The target, a helix-turn-helix domain protein from Marivirga tractuosa: MLGQFYLSIVEELLKEYFADVLKEVRLEKGLTQQKLCDLANMERVVLSRIERKISFPSIPTLFRLCVVLGIKPSEIVKKVESRQNKA

The starting binder, a three-helix minibinder: SDEEDDEFERAFDRLYARLMREMEAARSGGSSSSVNIEEWERSFAAAFDARARRARRRGNPKSAALALALFRLWLRQ

Folding the sequences together gives this model.
């Protein structure tokens, strides 16, 4: 029970970290949400929910975003891990 | 260690490259149903489960919790 509660906290933090990292990389490329979604062939509401920390990207969604953003999915995960270690 | 990080990165990079090829093939063929999402999710989940078990054995509870949380989130997506 306590371990499951801790994992729920970490899962919510992961939503925060992925949202923050993806938004940061998107802005570095100078892309709006709409433009990124057009290039990634996805609905803007999907990216909006991710960046608002409401949902967590599926692996295919993450990979589609990474292709457009020009960054490896492993680098996204590393950036997220770095944020957790600082928290 | 570096060996575990390299294996994790290679697994991610192999699956990423495979997914990109399947997405390009689907775009050329006009169908996306050829991509096996369950197989992708199982492969990535297994990698994180293995990473979590190794971190737990090494006494690193934060790293283990992170890997397990990713496993759970992506297994249920």
């Amino acid at each position: 029970m306590l371990g499951q509660f801790y994992l729920s906290i970490v899962e919510e933090l992961l939503k925060e970290y992925f949202a923050d990292v993806l938004k940061e990389v998107r802005l570095e490329k100078g892309l709006t949400q709409q433009k990124l979604c057009d290039l990634a062939n996805m609905e803007r509401v999907v990216l909006s929910r991710i960046e608002r920390k409401i949902s967590f990207p599926s692996i295919p969604t993450l990979f589609r975003l990474c292709v457009v953003l020009g960054i490896k999915p492993s680098e996204i995960v590393k950036k997220v891990e770095s944020r957790q270690n600082k928290a | 260690s570096d060996e575990e990080d390299d294996e994790f990165e290679r697994a991610f990079d192999r699956l990423y490259a495979r997914l990109m090829r399947e997405m390009e093939a689907a775009r050329s063929g006009g169908s996306s149903s050829s991509v096996n999402i369950e197989e992708w999710e199982r492969s990535f989940a297994a990698a994180f489960d293995a990473r979590a078990r190794r971190a737990r054995r090494r006494g690193n509870p934060k790293s283990a919790a992170l890997a397990l949380a990713l496993f759970r989130l992506w297994l249920r997506q």

The site is largely hydrophobic. The binder's first two helices lie near target Ile59, Phe63 and Pro73, while its third runs past target Leu7, Leu14, Phe18 and Phe56. Charged target residues, including Glu11 and Glu81, border this surface. All structures and binding outcomes here are computational predictions, with no experimental measurements behind them. Each candidate mutates the best design so far and is compared with it.

Q: What does F12Y+M23N+S63R do? Binder Phe12 touches target Pro73 and Ser74, binder Met23 touches target Arg64, and binder Ser63 has no stable partner.

A: It is predicted to impair binding and is dropped. No reliable bound structure emerges, so contacts cannot explain the result.

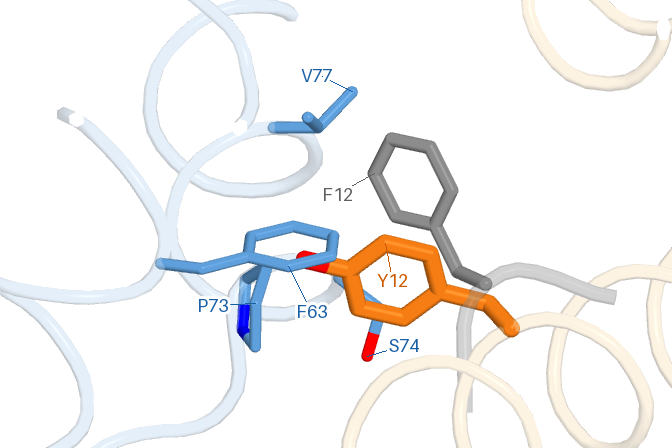
F12Y, overlaid on the earlier pose near target Phe63, Pro73 and Ser74, with the old side chain gray, the new one orange and target residues blue. Here and below, any dashes link polar atoms that lie close in one sampled model; the discussion ignores those that don't recur across predictions.

Q: What about F12L+F44L+R72I? Binder Phe12 meets target Pro73 and Ser74, and binder Phe44 meets target Ile59 and Phe63. Binder Arg72 touches target Leu7 and forms a salt bridge with Glu11.

A: Predicted affinity falls, and the starting design stays. The binding mode is uncertain, but removing aromatic surface and a positive charge could each contribute.

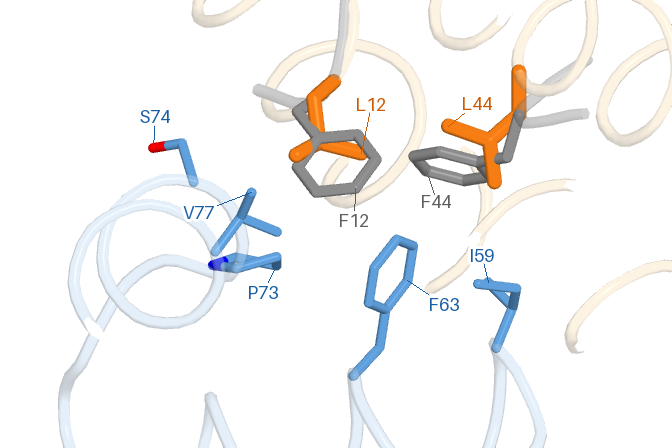
F12L and F44L near target Ile59, Phe63 and Pro73.

Q: How does L68V+R72S fare? Both original residues touch target Leu7, and binder Arg72 also pairs with target Glu11.

A: The pair is computed to be unfavorable and is discarded. No dependable placement is found. Like isoleucine, serine cannot form the salt bridge, a possible shared cause.

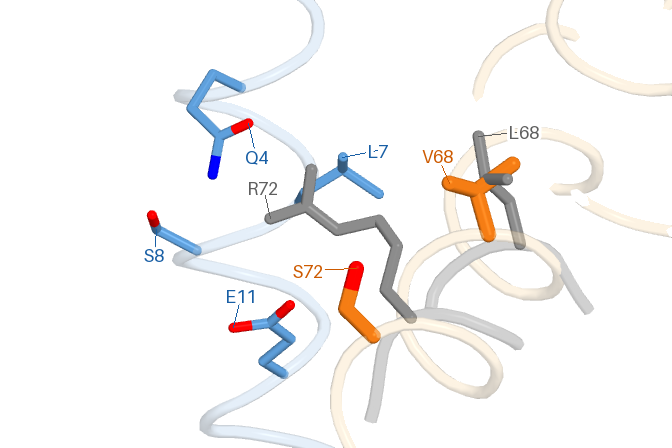
R72S and L68V near target Leu7 and Glu11.

Q: What follows from A26H+L66F? Binder Ala26 makes no lasting contact, while binder Leu66 rests against target Leu14, Glu81 and Gln84.

A: Predicted affinity rises, and both mutations are kept. Binder Phe66 retains those neighbors and adds target Val77 and Val80, suggesting that the ring fills this hydrophobic space better. Binder His26 gains no partner, though its effect is not tested separately.

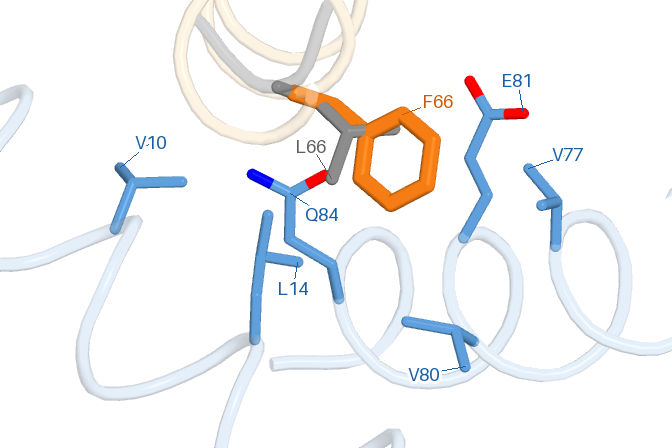
L66F among target Leu14, Val77, Val80, Glu81 and Gln84.

Q: What does F8Q+S63R do? Binder Phe8 has no stable partner, and binder Ser63 now hydrogen-bonds to target Glu81.

A: This candidate is predicted to improve binding and is carried forward. Binder Arg63 forms a salt bridge with target Glu81, a plausible benefit, while binder Gln8 stays off the interface. Elsewhere, binder Phe44 gains contact with target Phe63, and binder Arg72 loses a hydrogen bond to target Gln4. S63R also appeared in the first candidate, so a combination's outcome need not apply to each part.

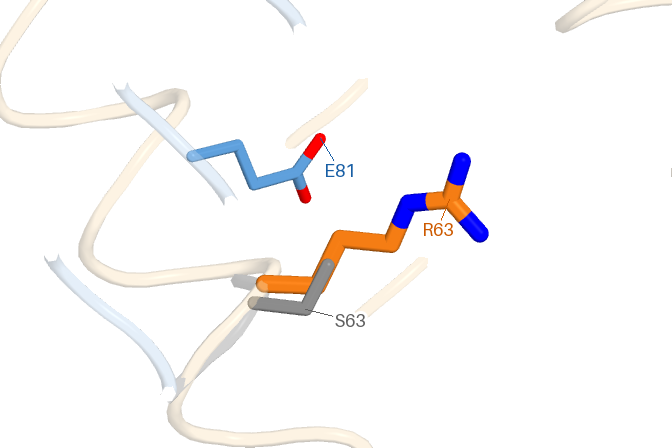
S63R beside target Glu81.

Q: How does L15Y+W40M+L68I compare? Binder Leu15 lacks a regular contact, binder Trp40 touches target Phe63, and binder Leu68 touches target Leu7.

A: It is computed to be strongly unfavorable and is set aside. Lost aromatic packing against target Phe63 may matter, but there is no trustworthy structure to check.

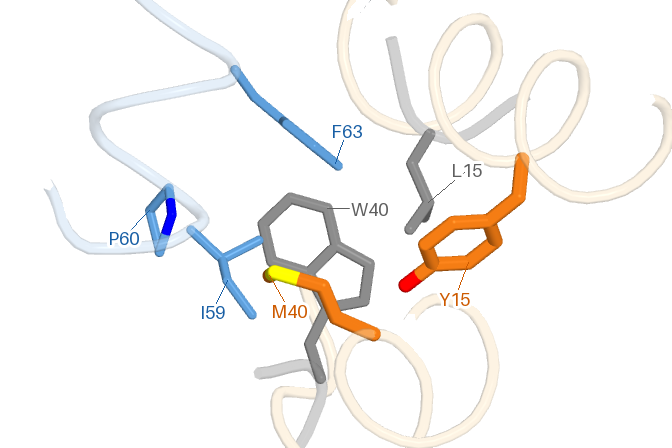
W40M and L15Y, with target Ile59, Pro60 and Phe63.

Q: What about E9I+A65D+F66L? Binder Glu9 touches target Ser74, binder Ala65 touches target Tyr6, and binder Phe66 sits among target Leu14, Val77, Val80, Glu81 and Gln84.

A: Predicted affinity falls sharply, so none is kept. The complex is uncertain. Removing the ring and placing a charge beside target Tyr6 are both plausible costs.

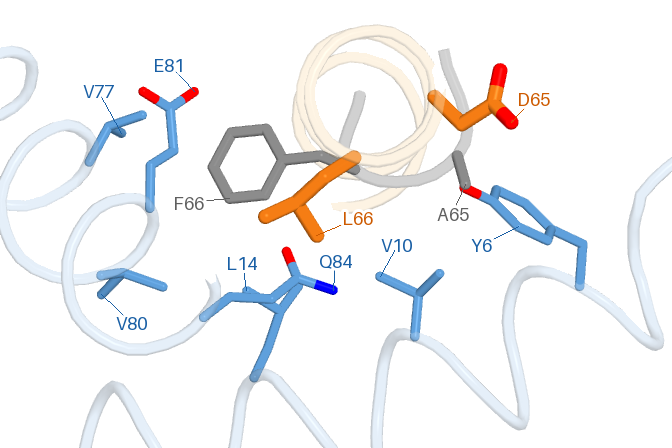
F66L and A65D near target Tyr6, Leu14, Val77 and Val80.

Q: What comes of E9Q+L73F? Binder Glu9 contacts target Ser74, and binder Leu73 lies against target Glu11, Leu14 and Phe56.

A: The pair is predicted to impair binding greatly and is dropped. With no reliable placement, crowding by the ring and loss of the acidic charge remain guesses.

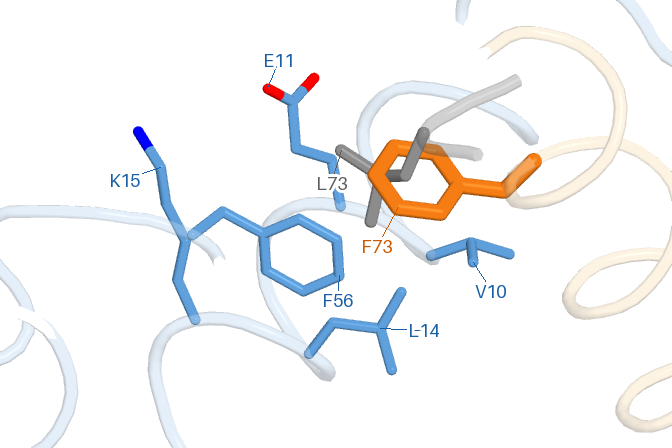
L73F near target Glu11, Leu14 and Phe56.

Q: How does K62T+W74M fare? Binder Lys62 hydrogen-bonds to the backbone of target Asn85. Binder Trp74 touches target Phe56, Ser58, Ile59 and Leu62 and hydrogen-bonds to the Pro57 backbone.

A: Predicted affinity falls steeply, and the candidate is discarded. Its binding mode is unresolved, but methionine lacks tryptophan's broad ring and hydrogen-bond donor, and threonine lacks lysine's reach.

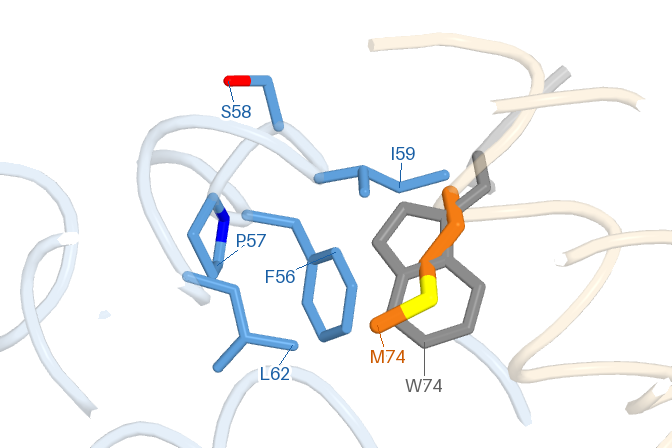
W74M beside target Phe56, Pro57, Ile59 and Leu62.

Q: What does E9D+F12Y+A45L do? Binder Glu9 touches target Ser74, binder Phe12 touches target Phe63, Pro73 and Ser74, and binder Ala45 only grazes target Ile59.

A: It is computed to be strongly favorable and becomes the best design so far. Binder Asp9 keeps target Ser74, binder Tyr12 keeps target Pro73 and Ser74 but leaves Phe63, and binder Leu45 now sits against target Ile59.

Binder Met23 and Ile37 gain contact with target Phe63, as binder Trp40 does with target Ile59, while binder Glu41 leaves target Pro60 and binder Phe44 leaves target Phe63. Better coverage of this hydrophobic patch may explain the gain, though no mutation is isolated.

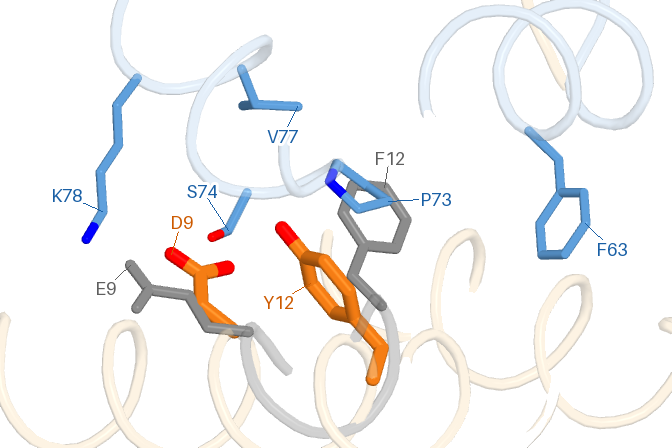
F12Y and E9D near target Phe63, Pro73 and Ser74.

Q: What about D5E+W74F? Binder Asp5 has no stable partner. Binder Trp74 touches target Phe18, Phe56, Ser58, Ile59 and Leu62 and hydrogen-bonds to the Pro57 backbone.

A: This is predicted to impair binding severely and is not kept. Binder Phe74 retains the hydrophobic neighbors but loses target Ser58 and the hydrogen bond, which may outweigh a salt bridge gained between binder Arg51 and target Glu81. Binder Glu5 stays unpaired.

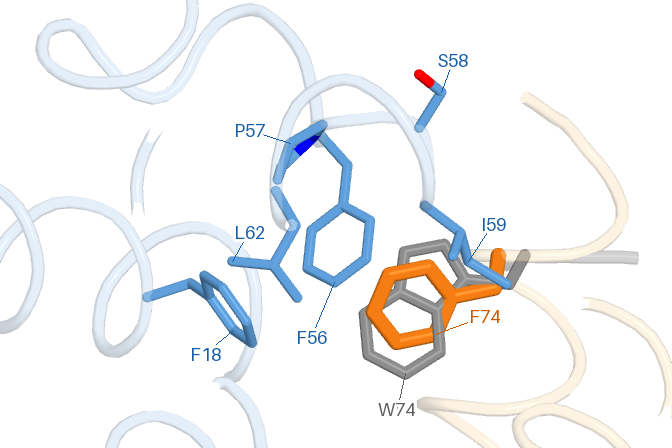
W74F among target Phe18, Phe56, Pro57 and Ser58.

Q: How does I37W+W74F compare? Binder Ile37, in a loop, touches target Pro60 and Phe63, and binder Trp74 sits as just described.

A: Again predicted affinity falls sharply, and the candidate is dropped. Binder Trp37 keeps the same partners, while other contacts shift. Binder Phe74 once more loses target Ser58 and the Pro57 hydrogen bond, suggesting that tryptophan's ring NH matters.

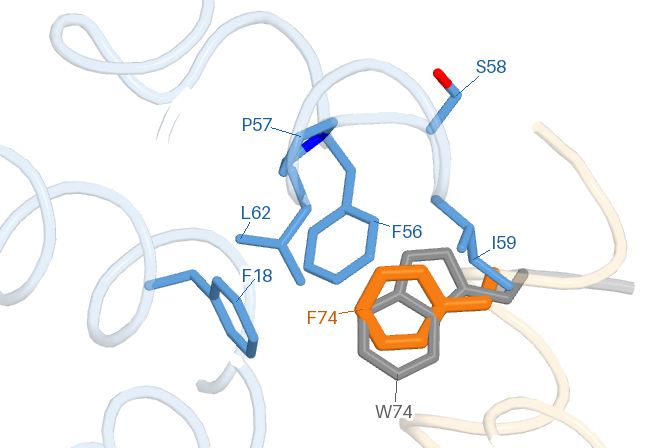
W74F near target Pro57, Ser58, Ile59 and Leu62.

Q: What follows from D5E+G30A+L68I? Binder Asp5 and Gly30 make no lasting contacts, and binder Leu68 touches target Leu7.

A: The combination is computed to be highly unfavorable and is set aside. Binder Ile68 still touches target Leu7, and the other mutated residues stay unpaired, so local contacts explain little. Farther away, binder Asp9 and Tyr12 lose target Ser74, and Tyr12 also loses target Pro73.

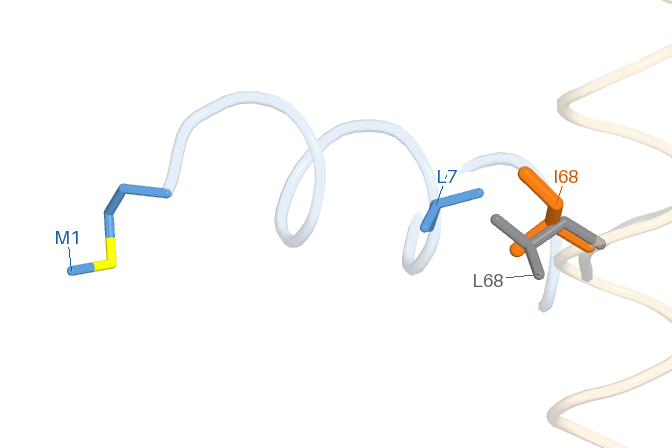
L68I near target Met1 and Leu7.

Q: What does I37V+E41V do? Binder Ile37 meets target Pro60 and Phe63, and binder Glu41 meets target Ile59.

A: A large fall in predicted affinity rules it out. Binder Val41 still touches target Ile59, but binder Val37 loses its partners, perhaps because it is too short. Binder Asp13 and Tyr16 also lose backbone hydrogen bonds to target Ser74 and Cys66, respectively.

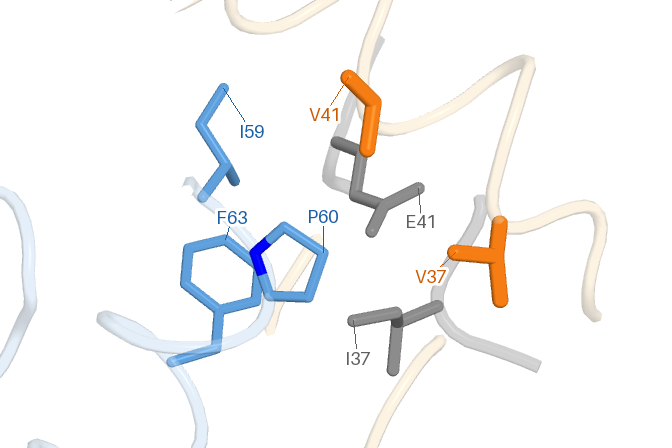
E41V and I37V near target Ile59, Pro60 and Phe63.

Q: How does D5E+M23N fare? Binder Asp5 has no regular partner, and binder Met23 rests on target Phe63.

A: It is predicted to impair binding greatly and is discarded. Neither new residue holds a contact, and binder Trp40 loses target Ile59 amid other shifts. Short, polar asparagine probably covers target Phe63 poorly, although D5E, present only in unfavorable candidates, cannot be cleared.

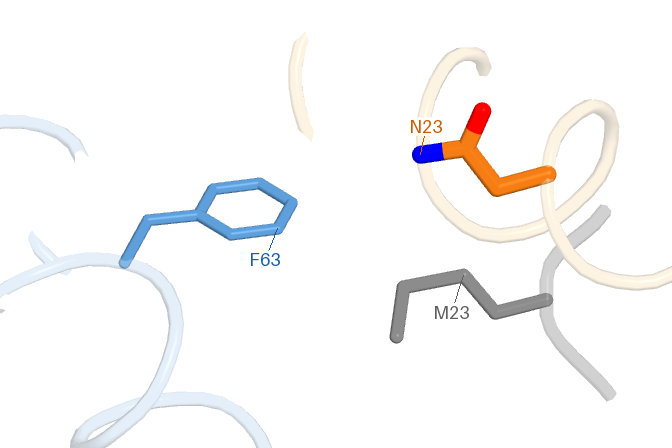
M23N near target Phe63.

Q: What about K62G+L70K? Binder Lys62 touches target Gln84 and Asn85 and hydrogen-bonds to their backbones. Binder Leu70 lies against target Leu14 and Phe18.

A: Predicted affinity falls steeply, and neither mutation is kept. No reliable complex emerges. Glycine removes the bonding side chain and may loosen the helix, while lysine would bring charge into a hydrophobic patch.

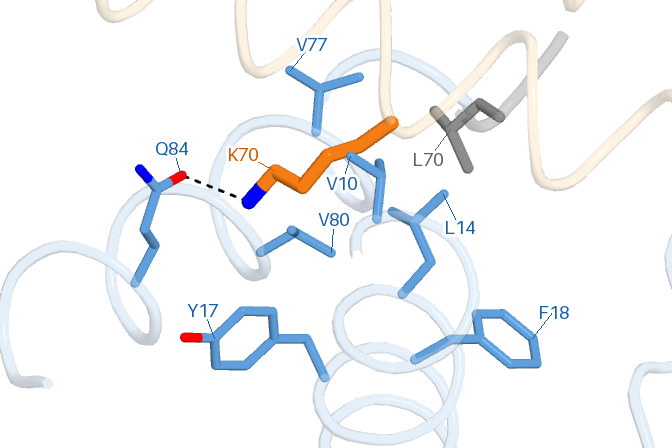
L70K near target Leu14, Tyr17 and Phe18.

The best design overall carries F8Q+E9D+F12Y+A26H+A45L+S63R+L66F. It has a confidently modelled interface and is predicted to bind far better than the start.

Its sequence is: SDEEDDEQDRAYDRLYARLMREMEAHRSGGSSSSVNIEEWERSFLAAFDARARRARRRGNPKRAAFALALFRLWLRQ

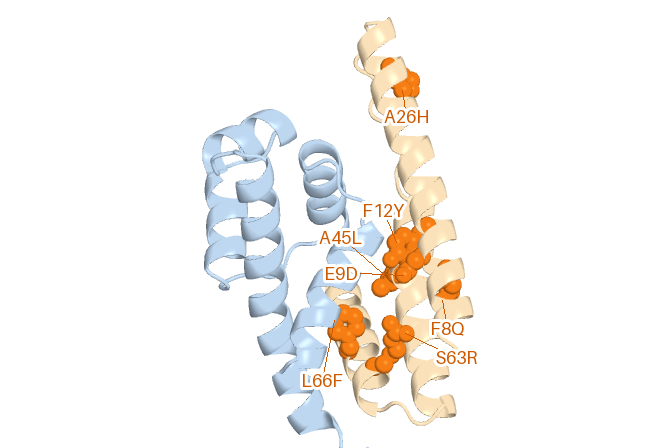
The final complex, with the target pale blue, the binder pale orange and side chains that differ from the start as orange spheres.

Because mutations came in groups, preferences at individual positions are inferences. The predictions favor substantial hydrophobic side chains over target Ile59 and Phe63, supplied by binder Tyr16, Met23, Ile37, Trp40, Phe44 and Leu45. Binder Asp9, Tyr12 and Asp13 cover the adjoining surface around target Ser74.

On the third helix, they favor binder Phe66 against target Val77 and Val80, leucines at binder positions 68, 70 and 73, and binder Trp74 for both its packing and its hydrogen bond to target Pro57. At the edges, long basic residues suit the site: binder Arg63 pairs with target Glu81, binder Arg72 with target Glu11, and binder Lys62 reaches the backbone of target Gln84 and Asn85.

The predictions argue against shortening the side chains over target Phe63, putting charge into hydrophobic contacts, removing those basic residues, or replacing binder Trp74, even with phenylalanine.